The target was an HTH hxlR-type domain-containing protein from bacteria.

Target sequence: MERTSFAQMRCSLARGLDMIGDWWSPLIIRDLFLNLTHFDELVEDLGISRNLLTRRLKSLITNGIVERVAYQQRPVRYAYRLTTAGRDLVPAILALTAWGDRWARPREGSPILFVHESCGHQFEPTVTCSVCAAAISAEAVKPVPGPGGAAKPGTMLVAERLRAARPHKPVA

Starting minibinder sequence: MRKFFSEDDLEVDDDDEELMSIAFNGNPGEEIEKYAKFARQPKNAEEALKLAEKIFPDEDDQDFALLFFKFYKSGKLDEYLKQ

Co-folded model of the target and the binder:
Amino acid sequence: MERTSFAQMRCSLARGLDMIGDWWSPLIIRDLFLNLTHFDELVEDLGISRNLLTRRLKSLITNGIVERVAYQQRPVRYAYRLTTAGRDLVPAILALTAWGDRWARPREGSPILFVHESCGHQFEPTVTCSVCAAAISAEAVKPVPGPGGAAKPGTMLVAERLRAARPHKPVA
Amino acid sequence: MRKFFSEDDLEVDDDDEELMSIAFNGNPGEEIEKYAKFARQPKNAEEALKLAEKIFPDEDDQDFALLFFKFYKSGKLDEYLKQ
């Protein structure tokens, strides 16, 4: 099944999802974070076909999320690792995992737990404000118009309503 | 939506080279052999697409088979198989 491209959308969420591609990619990113950096390790851990893994790795490399590193020259052989952009996705993937544990919980519980190295505790990531560090909830967020607000797929109505004082029919 | 594959798609580009380089990582084994056998059968792009759709039920496998056909037609497939 062909994936819908979000490249023409102004929405940062849609553009980020387009870089990720599909549901295999977060799992690949997780495995790379867990130091399964060789092709055969990814195939074995995920049960993904070689052709699909090849495509996803190529896409992740093209999008700057993954890079390959030669570890042997004759013949050349590669391992894979997260770029800075890829590592920046890890907290979001852990937050999604925590959401899955609450709302799509496996009967046996999570197979992998994570410990925060700074404090030594098993943790669930929280999303915090970059200015004041307070936790963010859906109730505590107010959207405002941004500089990229134009009528395009993904923001056709939202950006216009945030910019306008009230819904009126503008002169064309 | 119909899959497209034509004579214009037979040129191997840098993206195709990277895909093949990735595909031959690790120990590809018997999986690679079935695509190499496929690649030698069709005479042109139209035949390759029809045959791939007949032989491989999964669209991802079809695309992979067509990639091998491209490399066979370009004369580059044997270099990868010898690695």

All structures and changes in binding described here were computed, not measured.

The first variant, Asp15Asn, neutralized an aspartate in the binder's first helix that lay against the target's Lys58 and formed a salt bridge with it. Once the mutation was introduced, the binder was predicted to be neither tighter nor weaker. The variant could not be placed reliably on the target, so the contacts of Asn15 remained unknown. The starting sequence stayed as the working design.

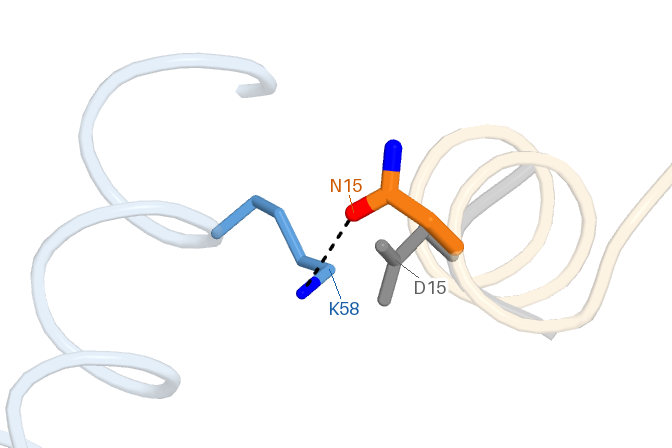
Asp15Asn beside the target's Lys58, with the old side chain in gray, the new one in orange and the target residue in blue. Throughout, dashed lines are the polar contacts of just the one model drawn; some don't hold up in repeat predictions, and the text doesn't count them.

Glu31Lys reversed a charge in the binder's second helix, where the glutamate had rested on the target's Arg50. As I read the prediction, this was a non-event for binding. The lysine found no lasting partner, and contacts gained elsewhere with the target's Arg50 and Asn51 may have offset others lost at Phe39 and Thr54. The mutation was not kept.

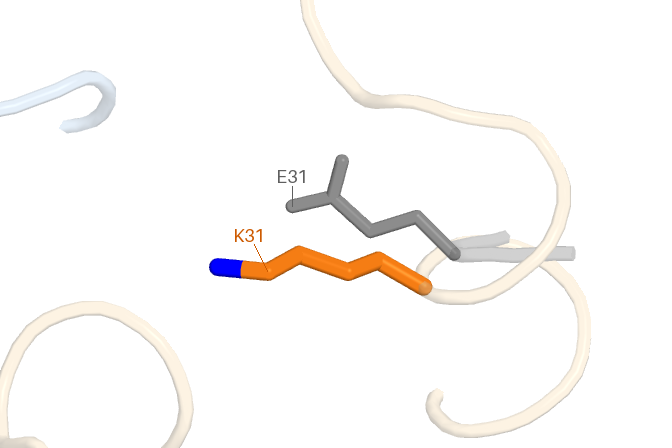
Glu31Lys, with the earlier binder superimposed on the new pose and no target residue near enough to show.

Asp63Glu lengthened an acidic side chain in the binder's fourth helix that only grazed the target's Arg55. The variant was predicted to be affinity-preserving and was set aside. The glutamate also just brushed that arginine, so its extra reach apparently added little.

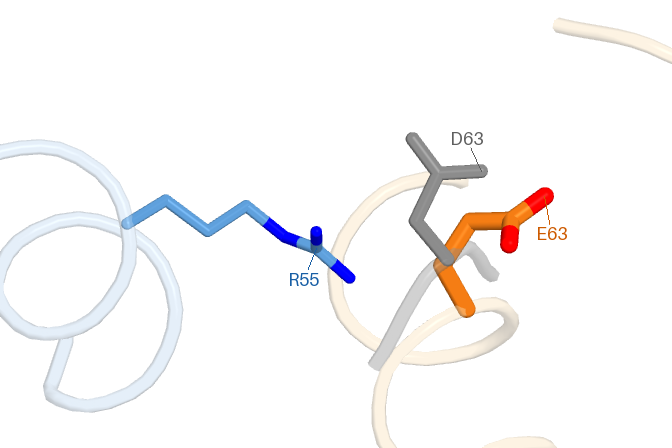
Asp63Glu with the target's Arg55.

Phe64Met, also in the fourth helix, replaced an aromatic ring that sat against the target's Asn51. With this mutation in place, the binder became tighter in the prediction. The methionine touched both Asn51 and Thr54 of the target, while the binder's Asn25 gained a hydrogen bond to the backbone of target Tyr78, and the backbone of its Gly26 gained one to target Arg50. Some first-helix contact with the target's Phe39 and Thr54 was lost. The flexible side chain probably let the binder settle more favorably than the rigid ring had. Met64 entered the working design.

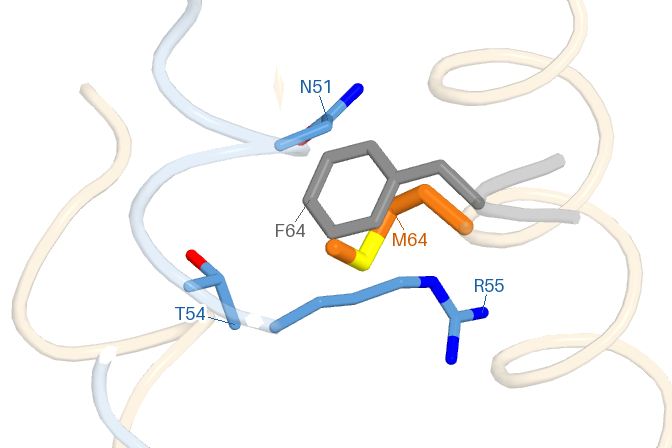
Phe64Met with the target's Asn51, Thr54 and Arg55.

Glu18Ser shortened a first-helix residue that lay along the target's Lys58 and paired with its charge. The way I see it, this was a predicted loss for binding. Serine still touched the lysine, but the salt bridge disappeared, as did a contact between binder Asp60 and target Asn51. So small a side chain likely offered too little surface to make up for the lost charge pair. Glu18 stayed.

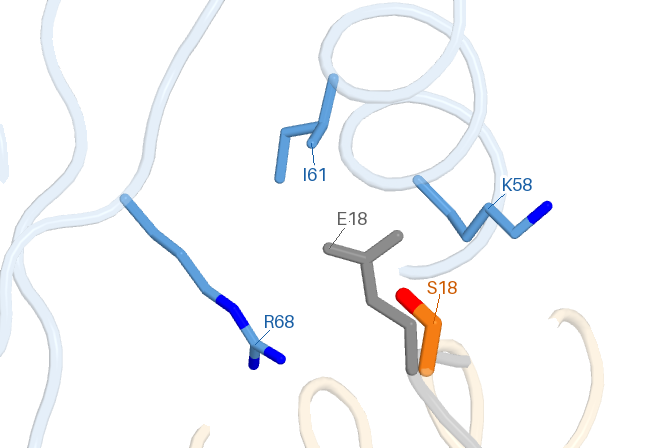
Glu18Ser with the target's Lys58, Ile61 and Arg68.

Tyr72Lys altered a fourth-helix position that had no persistent contact with the target. The variant was computed to be affinity-preserving and was not adopted. The lysine did not engage the target either, consistent with a position outside the interface.

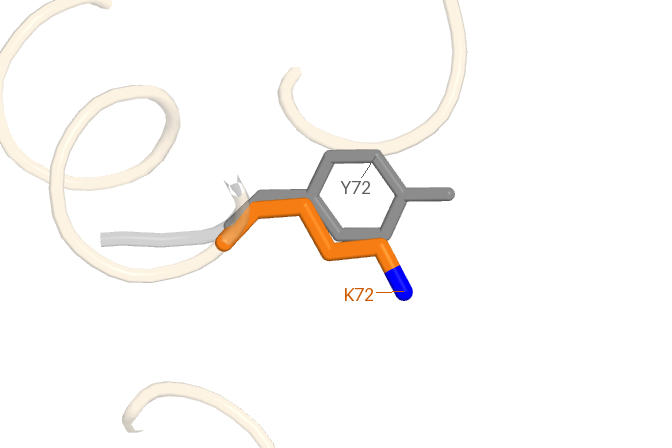
Tyr72Lys, with no target residue close enough to be drawn.

Ile22Thr put a smaller, more polar residue into the first helix, where isoleucine had nestled among the target's Thr54, Lys58 and Arg68. Once it was introduced, the modelled binder became far weaker, and the mutation was discarded. No trustworthy bound arrangement emerged. The isoleucine had presumably supplied nonpolar bulk against the hydrocarbon portions of those side chains, which threonine could not match.

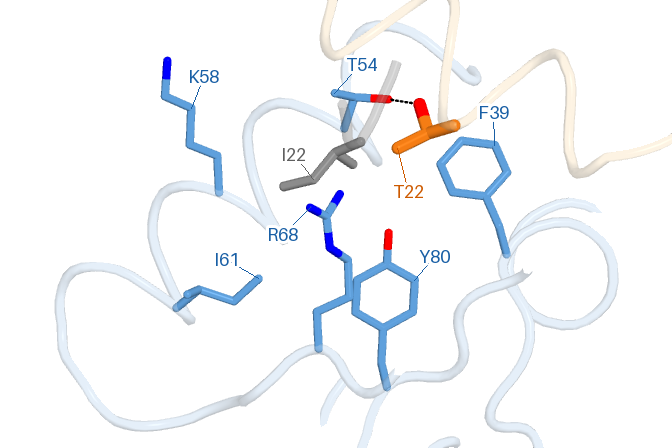
Ile22Thr among the target's Phe39, Thr54, Lys58, Ile61, Arg68 and Tyr80.

Gly26Asp added a charged side chain at the end of the first helix, where the glycine backbone hydrogen-bonded to the target's Arg50. To my eye, the prediction showed a large loss for binding. The variant's placement was too uncertain to reveal why. Glycine allows close approach and unusual backbone angles, and either might have been needed here. The working design kept Gly26.

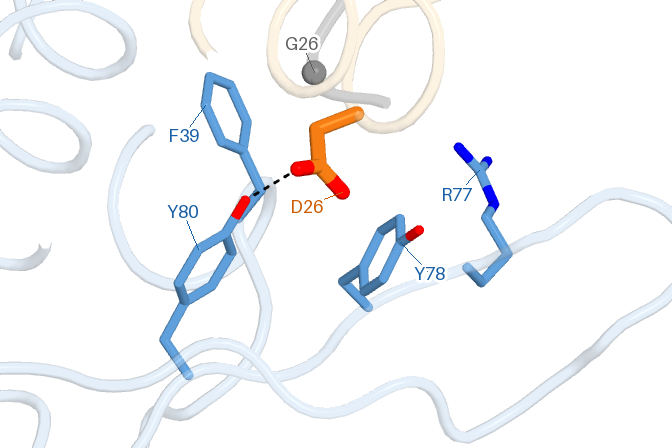
Gly26Asp with the target's Phe39, Arg77, Tyr78 and Tyr80.

Ser21Leu removed a first-helix hydroxyl that hydrogen-bonded to the target's Arg68. The variant was predicted to be affinity-lowering and was dropped. Leucine leaned on the arginine without bonding to it, and the binder's Glu18 lost its salt bridge to target Lys58. This suggested that the arginine was better served by a polar partner at this position.

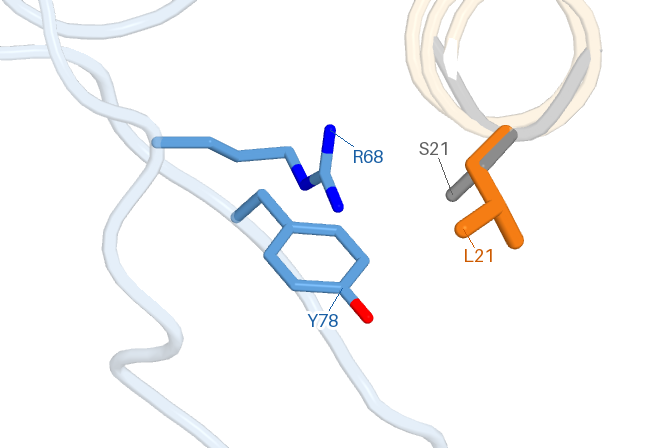
Ser21Leu with the target's Arg68 and Tyr78.

Glu18Leu exchanged the glutamate that touched and ion-paired with the target's Lys58 for a nonpolar residue of similar size. Once leucine was in place, the binder was expected to bind more tightly. Leu18 stayed against the lysine and also reached the target's Ile61. This hydrophobic contact apparently outweighed losing the salt bridge, the hydrogen bond from binder Asn25 to target Tyr78, and the contact of binder Asp60 with target Asn51. Leu18 joined Met64 in the working design.

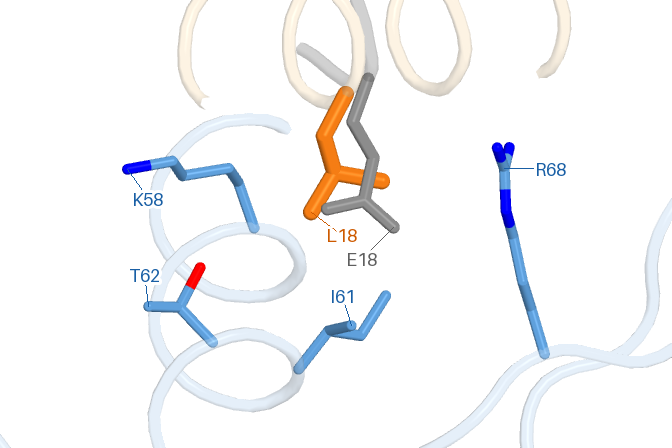
Glu18Leu with the target's Lys58, Ile61, Thr62 and Arg68.

Leu18Phe and Asn25Arg together enlarged two first-helix residues, the leucine lying on the target's Lys58 and Ile61 and the asparagine on its Tyr78. In my view, the pair was a large predicted loss for binding, and neither mutation was kept. The complex could not be modelled with confidence. The ring may have been too bulky, or the arginine ill suited to a site near the target's Arg77, but their effects could not be separated.

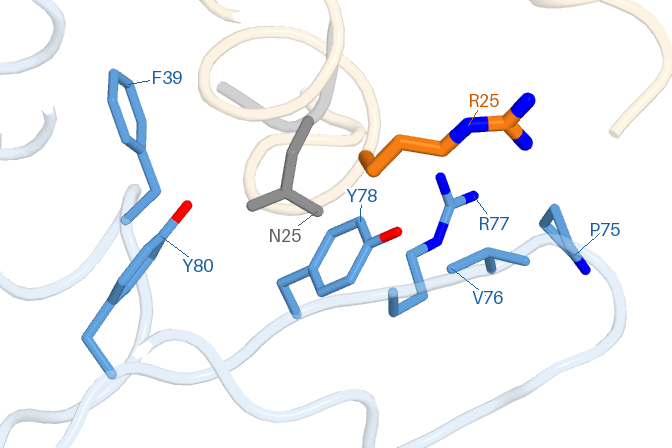
Asn25Arg with the target's Phe39, Pro75, Val76, Arg77, Tyr78 and Tyr80.

Tyr72Lys was then tried in the working design carrying Leu18, where the tyrosine still had no stable target partner. The variant was again classed as affinity-preserving by the prediction and was left out. The lysine made no lasting contact. Elsewhere, binder Asn25 regained its hydrogen bond to the backbone of target Tyr78 and binder Asp63 lost a salt bridge to target Arg55, shifts that may have cancelled.

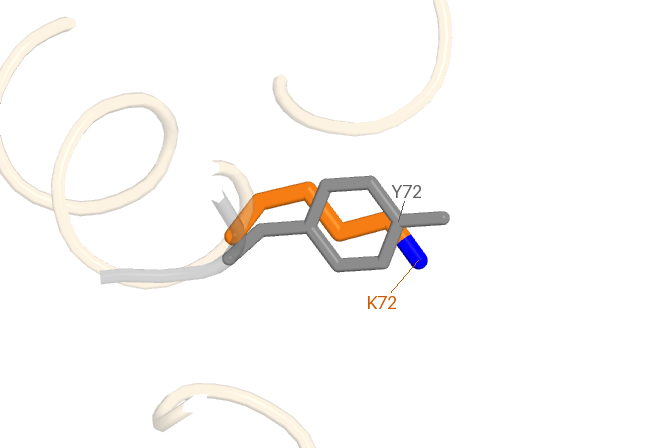
Tyr72Lys in the binder carrying Leu18, with no target residue near enough to show.

Asn25Asp and Asn27Leu changed two binder asparagines, one resting on the target's Tyr78 and the other, in the loop after the first helix, skimming its Arg50, Asn51 and Thr54. Once both were introduced, the binder was predicted to be far tighter. Asp25 kept the contact with target Tyr78 and hydrogen-bonded both to that residue's backbone and to target Tyr80, while Leu27 settled against target Arg50. A carboxylate is a strong hydrogen-bond acceptor, and leucine can cover an arginine's aliphatic stem, so either or both could have produced the gain. Both were carried forward.

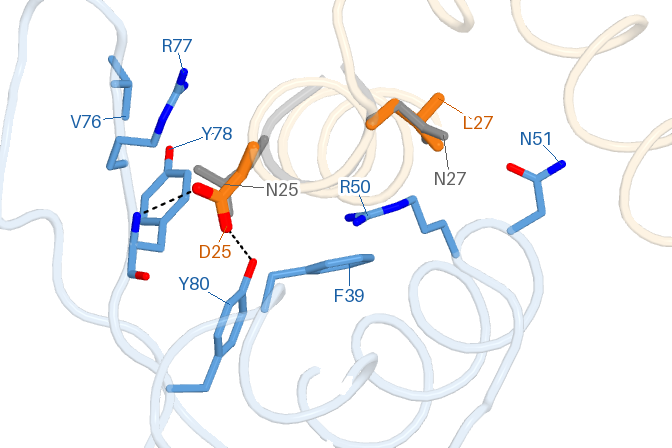
Asn25Asp and Asn27Leu with target residues including Phe39, Arg50, Asn51, Tyr78 and Tyr80.

Leu18Glu and Ser21Asp placed acids where the leucine had touched the target's Lys58 and Ile61 and the serine had hydrogen-bonded to its Arg68. The way I see it, the pair was a non-event for predicted binding. Glu18 formed salt bridges with the target's Lys58 and Arg68, and Asp21 paired with the same arginine and touched target Tyr78. These charge pairs perhaps only repaid the cost of shedding water and of giving up the target's Ile61. The working design was unchanged.

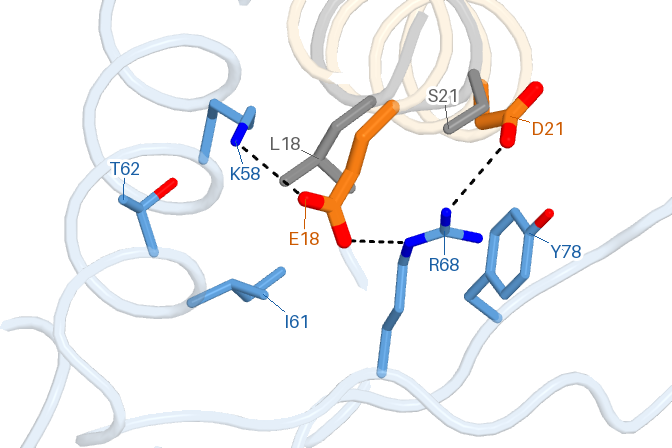
Leu18Glu and Ser21Asp with the target's Lys58, Ile61, Thr62, Arg68 and Tyr78.

Ala23Lys and Asp25Leu replaced a first-helix alanine that just reached the target's Thr54 and the aspartate bonded to its Tyr78 and Tyr80. The variant was computed to be strongly affinity-lowering and was rejected. It gave no dependable pose. Leucine could not have made the aspartate's side-chain hydrogen bonds, and lysine may have been crowded or repelled by the basic target surface, but neither mutation was tested alone.

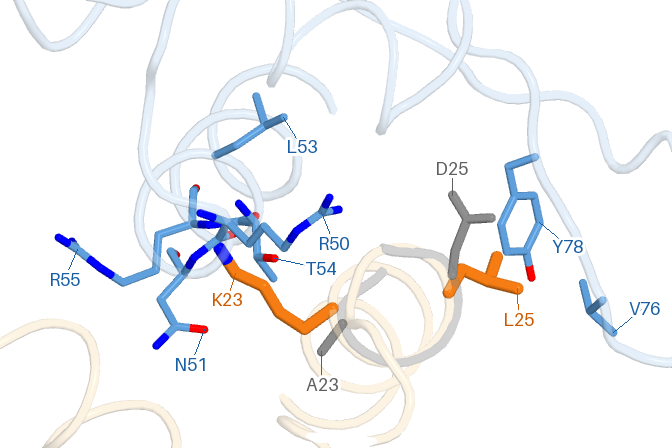
Ala23Lys and Asp25Leu, superimposed on the earlier design's pose, with target residues including Arg50, Thr54, Arg55 and Tyr78.

Met1Tyr changed the binder's N-terminal residue, which had no regular contact with the target. With tyrosine there, the modelled binder became neither tighter nor weaker. The new ring also stayed clear of the target, which likely explained the result, and Met1 was retained.

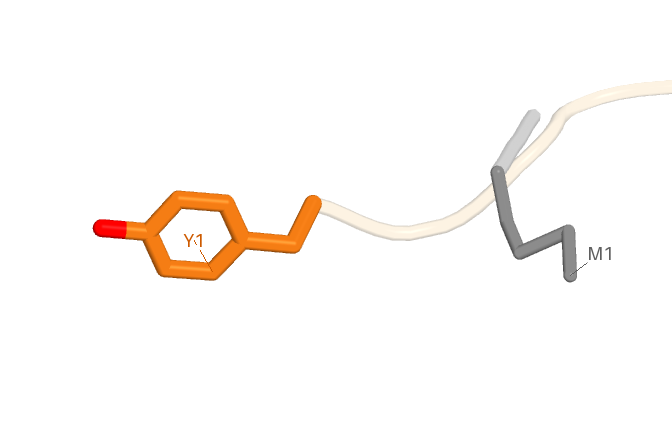
Met1Tyr, with the earlier binder superimposed on the new pose and no target residue close enough to be drawn.

Asp25Glu and Leu27Phe enlarged both the aspartate bonded to the target's Tyr78 and Tyr80 and the leucine lying on its Arg50. I read the computed result as a loss for binding, and the pair was not kept. Glu25 still bonded to the backbone of target Tyr78 and now touched target Arg77, but the bond to target Tyr80 was gone. Phe27 spread across the target's Phe39, Arg50 and Asn51. Meanwhile, binder Gly26 lost its backbone hydrogen bond to target Arg50, and binder Asp60 left target Leu52. One or both larger residues probably disturbed a close polar fit.

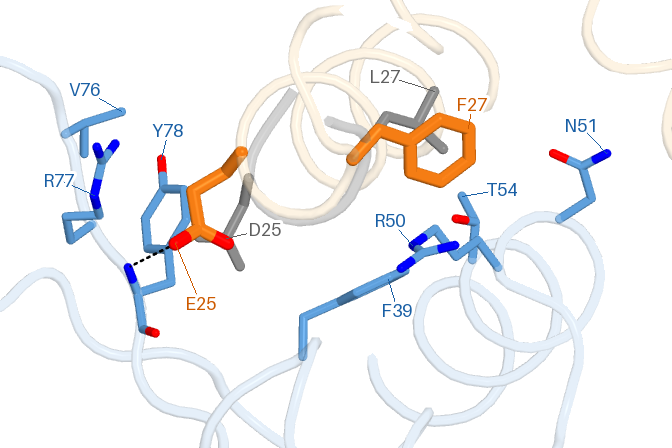
Asp25Glu and Leu27Phe with target residues including Phe39, Arg50, Asn51, Arg77 and Tyr78.

The best design overall carried Glu18Leu, Asn25Asp, Asn27Leu and Phe64Met. It had a confidently modelled interface and was predicted to bind far better than the starting minibinder.

Final sequence: MRKFFSEDDLEVDDDDELLMSIAFDGLPGEEIEKYAKFARQPKNAEEALKLAEKIFPDEDDQDMALLFFKFYKSGKLDEYLKQ

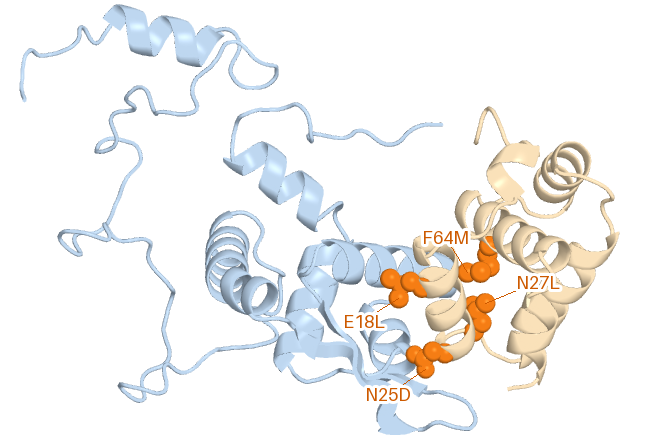
The whole final complex, with the target in pale blue, the binder in pale orange and the side chains that differ from the start as orange spheres.

Against this target, the predictions favored a first helix that met a basic surface with nonpolar packing and well-placed hydrogen bonds. The packing came from the binder's Leu18 on target Lys58 and Ile61, and its Ile22 on target Phe39, Thr54, Leu57 and Lys58, with the untested binder Leu19 alongside. The preferred polar partners were a small hydrogen-bonding residue at binder position 21 for target Arg68, aspartate at 25 for target Tyr78 and Tyr80, and glycine at 26, whose backbone met target Arg50. Beyond that helix, the predictions favored leucine at binder position 27, supported only jointly with Asp25, and a flexible methionine at 64 against the target's Asn51 and Thr54.

The predictions disfavored serine at binder position 18, threonine at 22, leucine at 21 and aspartate at 26, as well as each paired change that put arginine, leucine or glutamate at 25. Extra salt bridges brought no net predicted benefit, and neither did the mutations at the peripheral binder positions 1, 31, 63 and 72.